The target is 4-aminobutyrate aminotransferase from Burkholderiales.

Target sequence: MAVLTVLDIIKDEGLLARATAIGERMRERLRGLAKQHHVIADVRGLGAMTGLELSTEGDLHRPATDLAAALKTEAAKRGLIILTCGNYNNIIRMMPPLTIEDAVLDEGLEIIEQSLVAAMQAQH

Starting binder sequence: SIDLVLVTAALALKDAAKKIKNKKKKKKVEEILEEVGDLIWENYFDSEKGELSEETIEEIIKLLEEAAKEIKN

Modelled complex:
């Protein structure tokens, strides 16, 4: 039987609590960012898994595929590797390691903000 | 909830996969976990219900067990 089965995860209440705390920290910061930048149409997540959906002025019918690609590029320049997903590749998919320290997580979120601003400037 | 457990298990196995020394085994595990991630995003984040169906849960469990087995071997 596998070491990390679904049953084993259920028994590890500390791991689930940590995943929840990571996700709550990420999404609180990203929702704050969304208030400043209407290109962020939605912030979603489950546990530590977080998605940042980009669209034109928050309009979900106008996905910002090029902006998401630019954000990924700018993040890579700053040492952060992120993925895109969704039917239009306009969702930034973030899955930090469960062992991440809060300071490192905060630094990654700062890089996301810096990268978004840079990506928006490149689109002008 | 079971959805939280599955996502957390996927991330825990992803962390474990980083430590695999055998490159062929590591690639196989990473490919399985990428499929799990895709299933979660397609069915949780693109679904109007915002939760995983029973069919998707069963498929994710199967894939997670396969990945864990590969790590153990």
């Amino acid at each position: 039987m596998a070491v990390l089965t679904v049953l084993d995860i259920i028994k590890d209440e500390g791991l689930l609590a940590r995943a929840t705390a990571i996700g709550e920290r990420m999404r609180e910061r990203l929702r704050g960012l969304a208030k400043q930048h209407h290109v962020i149409a939605d912030v979603r997540g489950l546990g530590a898994m977080t998605g940042l959906e980009l669209s034109t002025e928050g309009d979900l019918h106008r996905p910002a595929t090029d902006l998401a690609a630019a954000l990924k590029t700018e993040a890579a320049k700053r040492g952060l590797i992120i993925l895109t997903c969704g039917n239009y590749n306009n969702i930034i998919r973030m899955m930090p390691p469960l062992t991440i320290e809060d300071a490192v997580l905060d630094e990654g979120l700062e890089i996301i903000e810096q990268s978004l601003v840079a990506a928006m400037q490149a689109q002008h | 909830s079971i959805d939280l457990v599955l996502v957390t298990a996927a991330l825990a196995l992803k962390d474990a996969a980083k430590k695999i020394k055998n490159k062929k085994k590591k690639k196989k595990v990473e490919e399985i976990l990428e499929e799990v991630g895709d299933l979660i995003w397609e069915n949780y984040f693109d679904s109007e219900k915002g939760e995983l169906s029973e069919e998707t849960i069963e498929e994710i469990i199967k894939l997670l067990e396969e990945a864990a087995k590969e790590i153990k071997n």

All structures, and the effect of every swap, are computed predictions rather than measurements.

In trial 1, G37T is expected to enhance affinity over the starting binder. Gly37, in the binder's second helix, only grazes target Arg93, whereas threonine rests against target Met95, probably adding nonpolar contact that glycine cannot supply. Binder Phe45 also gains target Thr50 and Gly51. This variant becomes the parent, the design on which further swaps are made and against which they are judged.

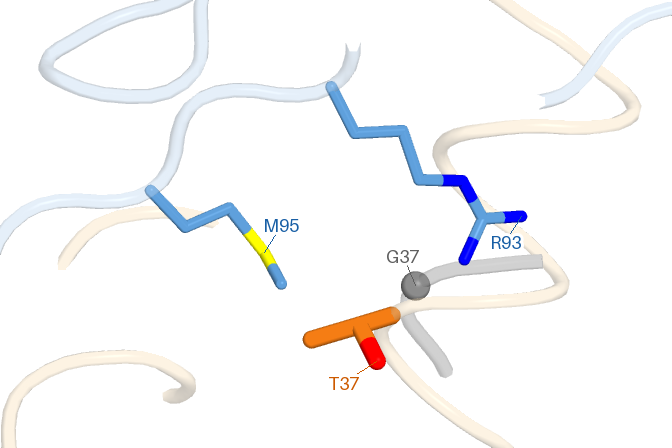
G37T beside target Arg93 and Met95, with the old side chain gray, the new one orange and target residues blue. Throughout, dashed lines are the polar contacts of just the one model drawn; only those that persist from model to model count as bonds in the text.

Trial 2, D38A, is expected to leave affinity essentially unchanged. Alanine removes this second-helix position's salt bridge to target Arg93 and makes no lasting contact of its own, suggesting that this ion pair contributes little. The parent keeps Asp38.

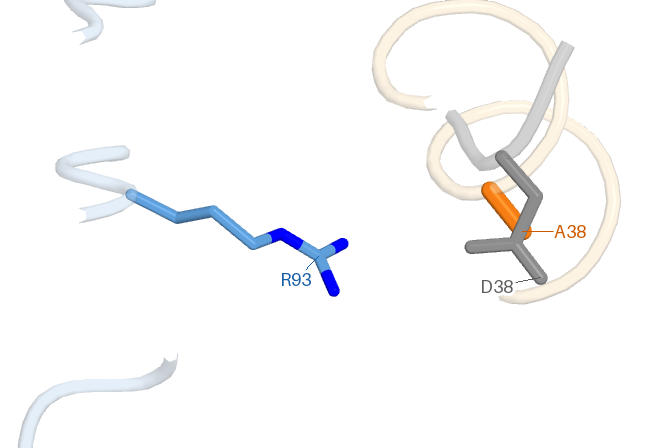
D38A shown with target Arg93.

In trial 3, K72R has no appreciable effect on predicted affinity. Lys72, in the binder's third helix, brushes target Met1, while arginine lies against target Thr5 and binder Leu13 picks up target Val6. These additions appear to be worth little, and the swap is dropped.

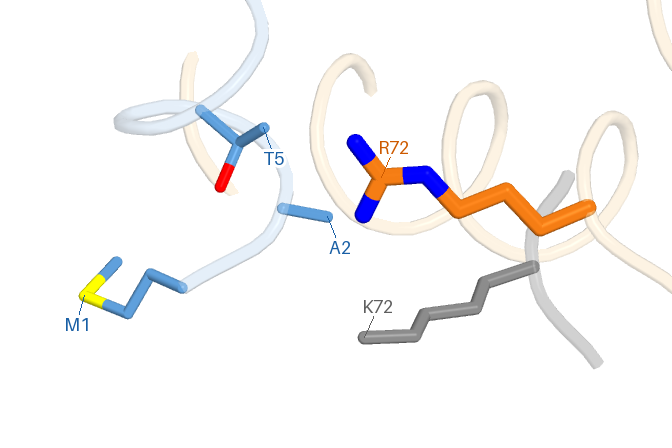
K72R near target Met1, Ala2 and Thr5.

Trial 4 introduces A68S, and affinity is expected to hold steady. The third-helix alanine skims target Ala2 and Val3, whereas serine hydrogen-bonds to the backbone of target Leu4. That bond may only repay the cost of taking the hydroxyl out of water. The parent stands.

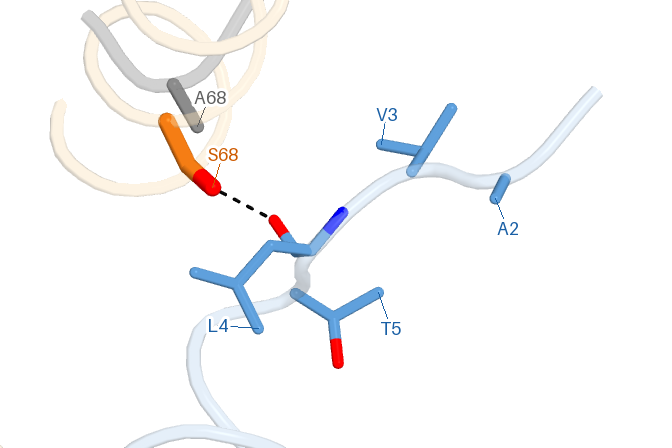
A68S alongside target Ala2, Val3, Leu4 and Thr5.

In trial 5, A10L+W41D is expected to enhance affinity and yields a new parent. In the binder's first helix, Leu10 reaches target Met95 where alanine had no stable partner. In the second, Trp41 had covered target Met49, Thr50, Gly51, Cys85, Arg93 and Met95; the much smaller aspartate keeps Cys85 and forms a salt bridge with Arg93.

Binder Asp38 loses its own bridge to that arginine, and binder Lys14 meets target Met95 as Thr37 leaves it. Added hydrophobic contact and a relocated ion pair could both help, but neither swap is tested alone.

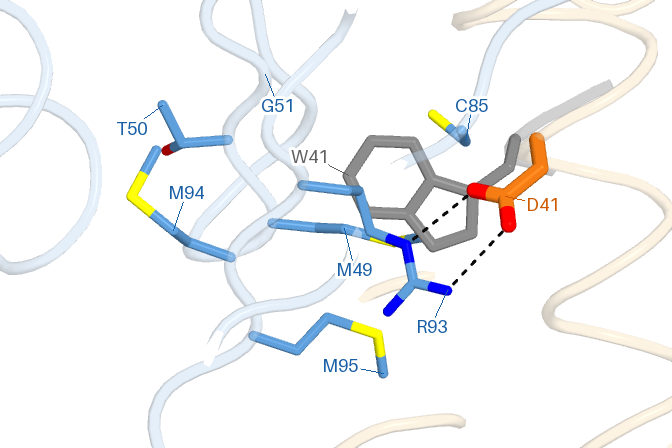
W41D among target Met49, Cys85, Arg93 and Met95.

Trial 6 makes D46Q, which is expected to enhance affinity. At the end of the binder's second helix, aspartate contacts only target Gly86. Glutamine extends to target Asn87 and hydrogen-bonds to its backbone, so a longer, neutral amide seems to suit this loop. Binder Ser47 adds a backbone hydrogen bond to target Arg44, while binder Glu48 and Thr37 meet target Asp42 and Met95, respectively. The swap is carried forward.

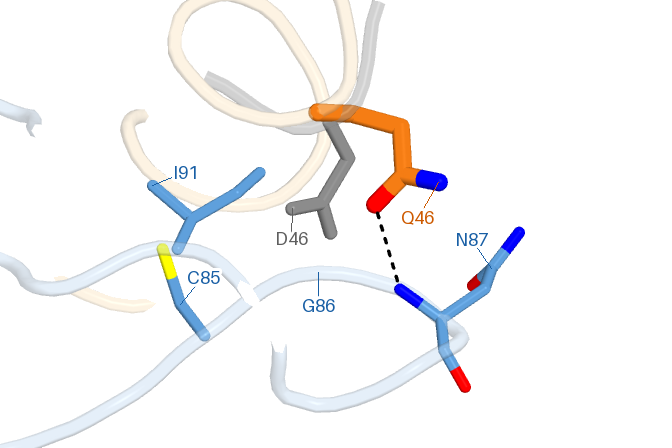
D46Q with target Cys85, Gly86, Asn87 and Ile91.

For trial 7, V7A+E48R+K72R, predicted affinity is about that of the parent. In the first helix, binder Ala7 keeps target Leu46 but cedes target Met49 to binder Leu10 and Leu11. In the binder's loop, Arg48 pairs with target Glu53 yet sits near target Arg44, so attraction and repulsion may cancel. Binder residue 72 has no persistent contact in either form. None of the swaps is retained.

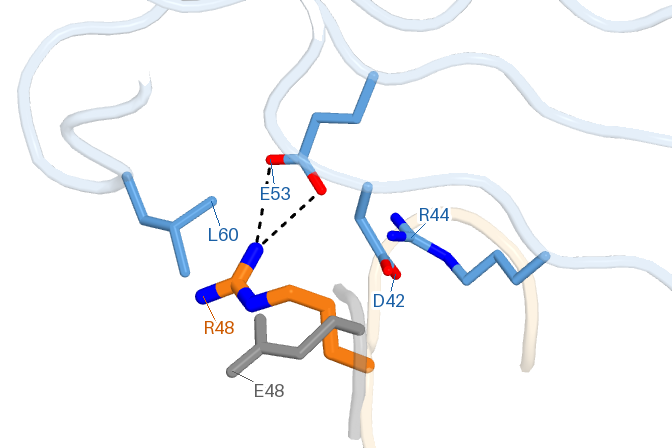
E48R amid target Asp42, Arg44, Glu53 and Leu60.

In trial 8, L6V+L11P is expected to reduce affinity sharply, and the parent is kept. Binder Leu11 nestles among target Ala48, Met95 and Leu98. Proline loses Ala48 and, lacking a backbone amide hydrogen, probably strains the first helix. Binder Val6 gives up only a faint contact with the target's own Val6, making proline the likelier cause, although the two swaps are not separated.

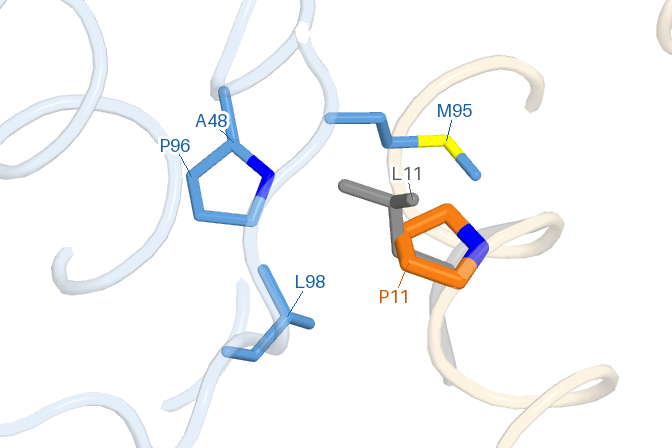
L11P facing target Ala48, Met95, Pro96 and Leu98.

Trial 9, Q46H+L52V, is expected to reduce affinity greatly and is discarded. Histidine contacts target Cys85 and Gly86, and its hydrogen bond goes to the Gly86 backbone instead of Asn87. In the binder's loop, Val52 loses leucine's slight contact with target Leu46. The rigid ring may be unable to match glutamine's reach, though the loop swap could also contribute.

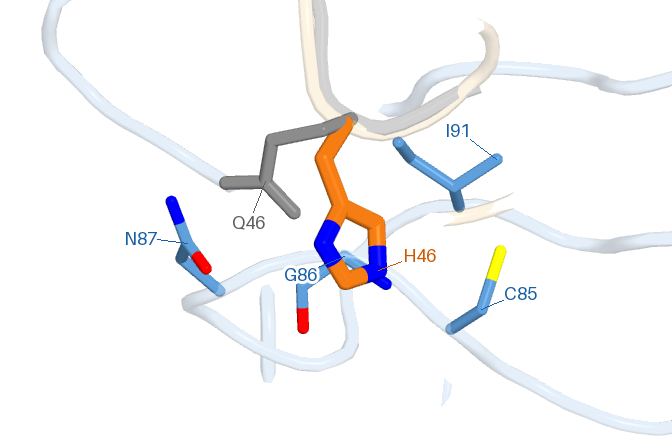
Q46H next to target Cys85, Gly86, Asn87 and Ile91.

With A12V+F45R in trial 10, a large reduction in affinity is expected. Binder Phe45 lies across target Arg44, Gly45, Met49, Thr50, Gly51 and Arg93. Arginine forfeits this packing and brings a like charge close to target Arg44. Binder Val12 meets target Val6, and the whole binder shifts, shedding first-helix contacts with target Ile9, Ile10 and Ala19. Loss of the ring is a plausible cause, but crowding by valine is not excluded. The parent stays.

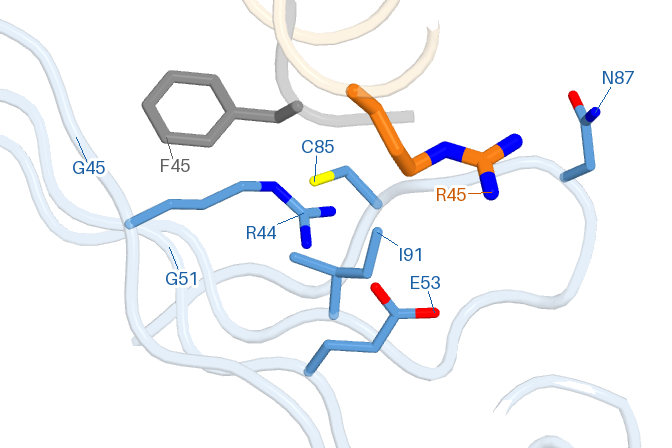
F45R with target residues including Arg44, Gly45, Gly51 and Glu53.

In trial 11, E48T is expected to be neutral for affinity. Threonine touches target Asp42 and Leu60 just as glutamate does, implying that this loop position needs no negative charge. The parent retains Glu48.

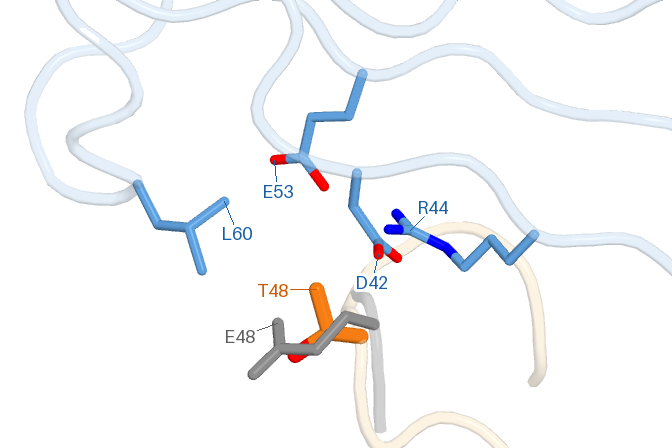
E48T beside target Asp42, Arg44, Glu53 and Leu60.

Trial 12 combines D41S+E48D and is expected to reduce affinity substantially. Binder Ser41 offers target Arg93 a hydrogen bond in place of a salt bridge and leaves target Cys85, while the shortened binder Asp48 no longer holds target Asp42 or Leu60. Binder Tyr44 and Phe45 also lose target Arg44 and Gly45, respectively. The missing ion pair may matter most, but is not tested separately. Neither swap is kept.

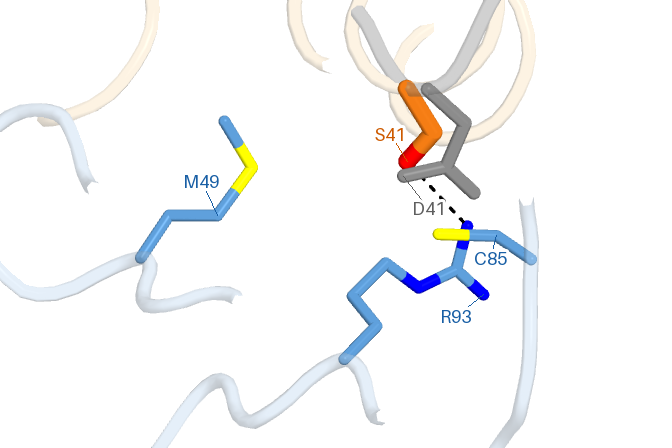
D41S near target Met49, Cys85 and Arg93.

In trial 13, I2V leaves expected affinity much as it is. Neither side chain, at the start of the first helix, steadily engages the target, and binder Leu13 parts from target Ile9 at no evident cost. The parent is unchanged.

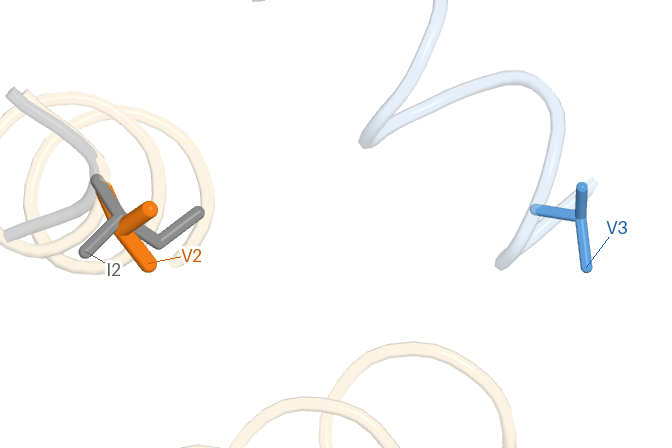
I2V shown with target Val3.

Trial 14, V7S+Y44L+E65L, is expected to reduce affinity markedly and is set aside. Binder Tyr44, in the second helix, runs along target Arg44, Gly45 and Leu46 and hydrogen-bonds to the Gly45 backbone; leucine keeps only Leu46. Binder Gln46 and Ser47 lose their hydrogen bonds to the target too. Binder Ser7 bonds to the target Leu46 backbone and binder Leu65 adds target Val6, apparently without compensating. The loss cannot be assigned to one swap.

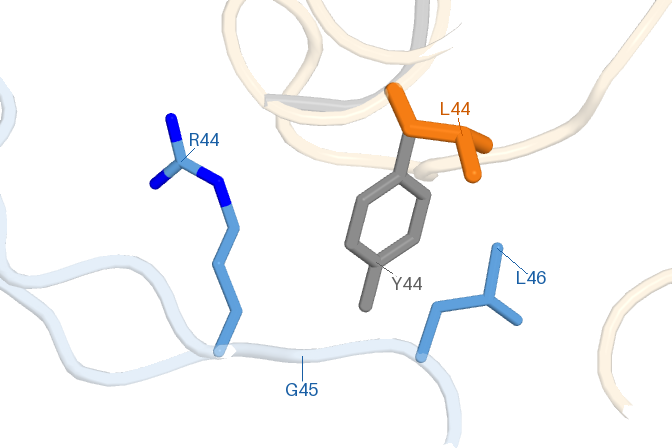
Y44L against target Arg44, Gly45 and Leu46.

In trial 15, Y44W is expected to reduce affinity strongly. Tryptophan covers the same target residues and adds Met49, but lacks the hydrogen bond to target Gly45. Binder Phe45 loses its packing against target Arg44 and Gly45, and binder Gln46 its backbone bond with target Asn87. Tyrosine's size and hydroxyl probably fit this loop in a way that extra bulk disturbs. The parent keeps Tyr44.

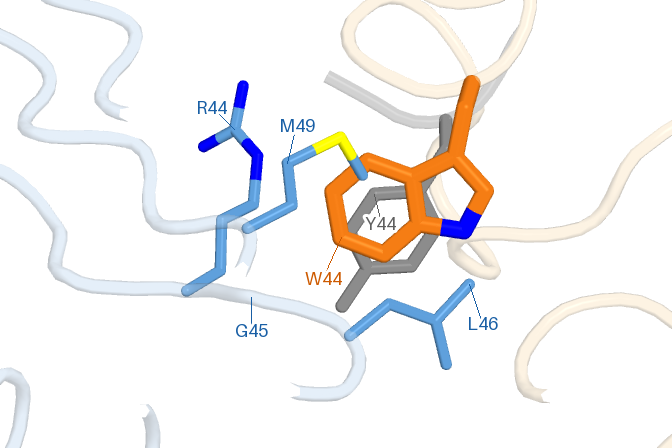
Y44W with target Arg44, Gly45, Leu46 and Met49.

Trial 16 applies V5K+V7A+E48R, which is expected to enhance affinity and gives a new parent. In the first helix, binder Lys5 retains target Ile10 and Leu16, presumably through its aliphatic stem. Binder Ala7 keeps target Leu46 and Met49, and binder Leu10 and Leu11 now reach that methionine too. Binder Arg48 touches target Asp42 but not Leu60. Since V7A and E48R bring no gain alongside K72R in trial 7, V5K may make the difference, though its unchanged contacts do not explain why.

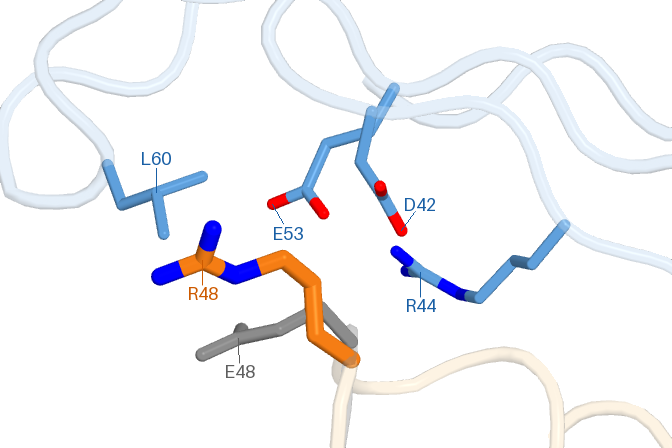
E48R shown with target Asp42, Arg44, Glu53 and Leu60.

In trial 17, E31K is expected to make little difference to affinity. This second-helix position has no sustained target contact with either charge, which probably explains its tolerance. The swap is not adopted.

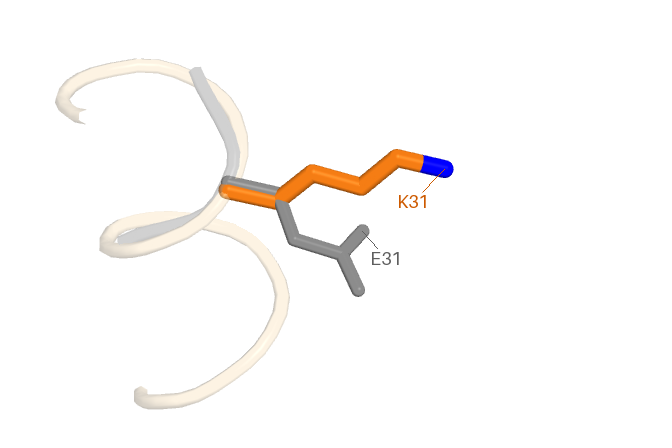
E31K, with no target residue close enough to draw.

The best design comes from trial 16. It carries V5K+V7A+A10L+G37T+W41D+D46Q+E48R and is expected to have far higher affinity than the starting binder, with a confidently predicted interface.

Final binder sequence: SIDLKLATALLALKDAAKKIKNKKKKKKVEEILEEVTDLIDENYFQSRKGELSEETIEEIIKLLEEAAKEIKN

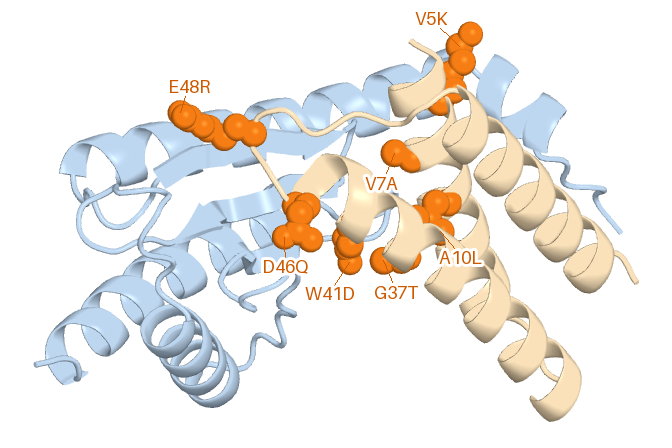
The final complex, with the target pale blue, the binder pale orange and side chains that differ from the start as orange spheres.

The predictions favor a binder whose first helix lays Leu10 and Leu11 over target Met49 and Met95, beside a small nonpolar residue at position 7. On the second helix, they favor Thr37 against target Met95, Asp41 paired with target Arg93, Tyr44 and Phe45 along the target's Arg44 to Gly51 segment, and Gln46 reaching the backbone of target Asn87. Single swaps support Thr37, Tyr44 and Gln46; the other preferences are inferred from combinations.

Binder positions 2, 31, 38, 68 and 72 tolerate the swaps tried, and position 48 accepts glutamate, threonine or arginine. The predictions disfavor tryptophan at binder position 44 and, less certainly because they come in combinations, proline at 11, serine at 41, leucine at 44, arginine at 45 and histidine at 46.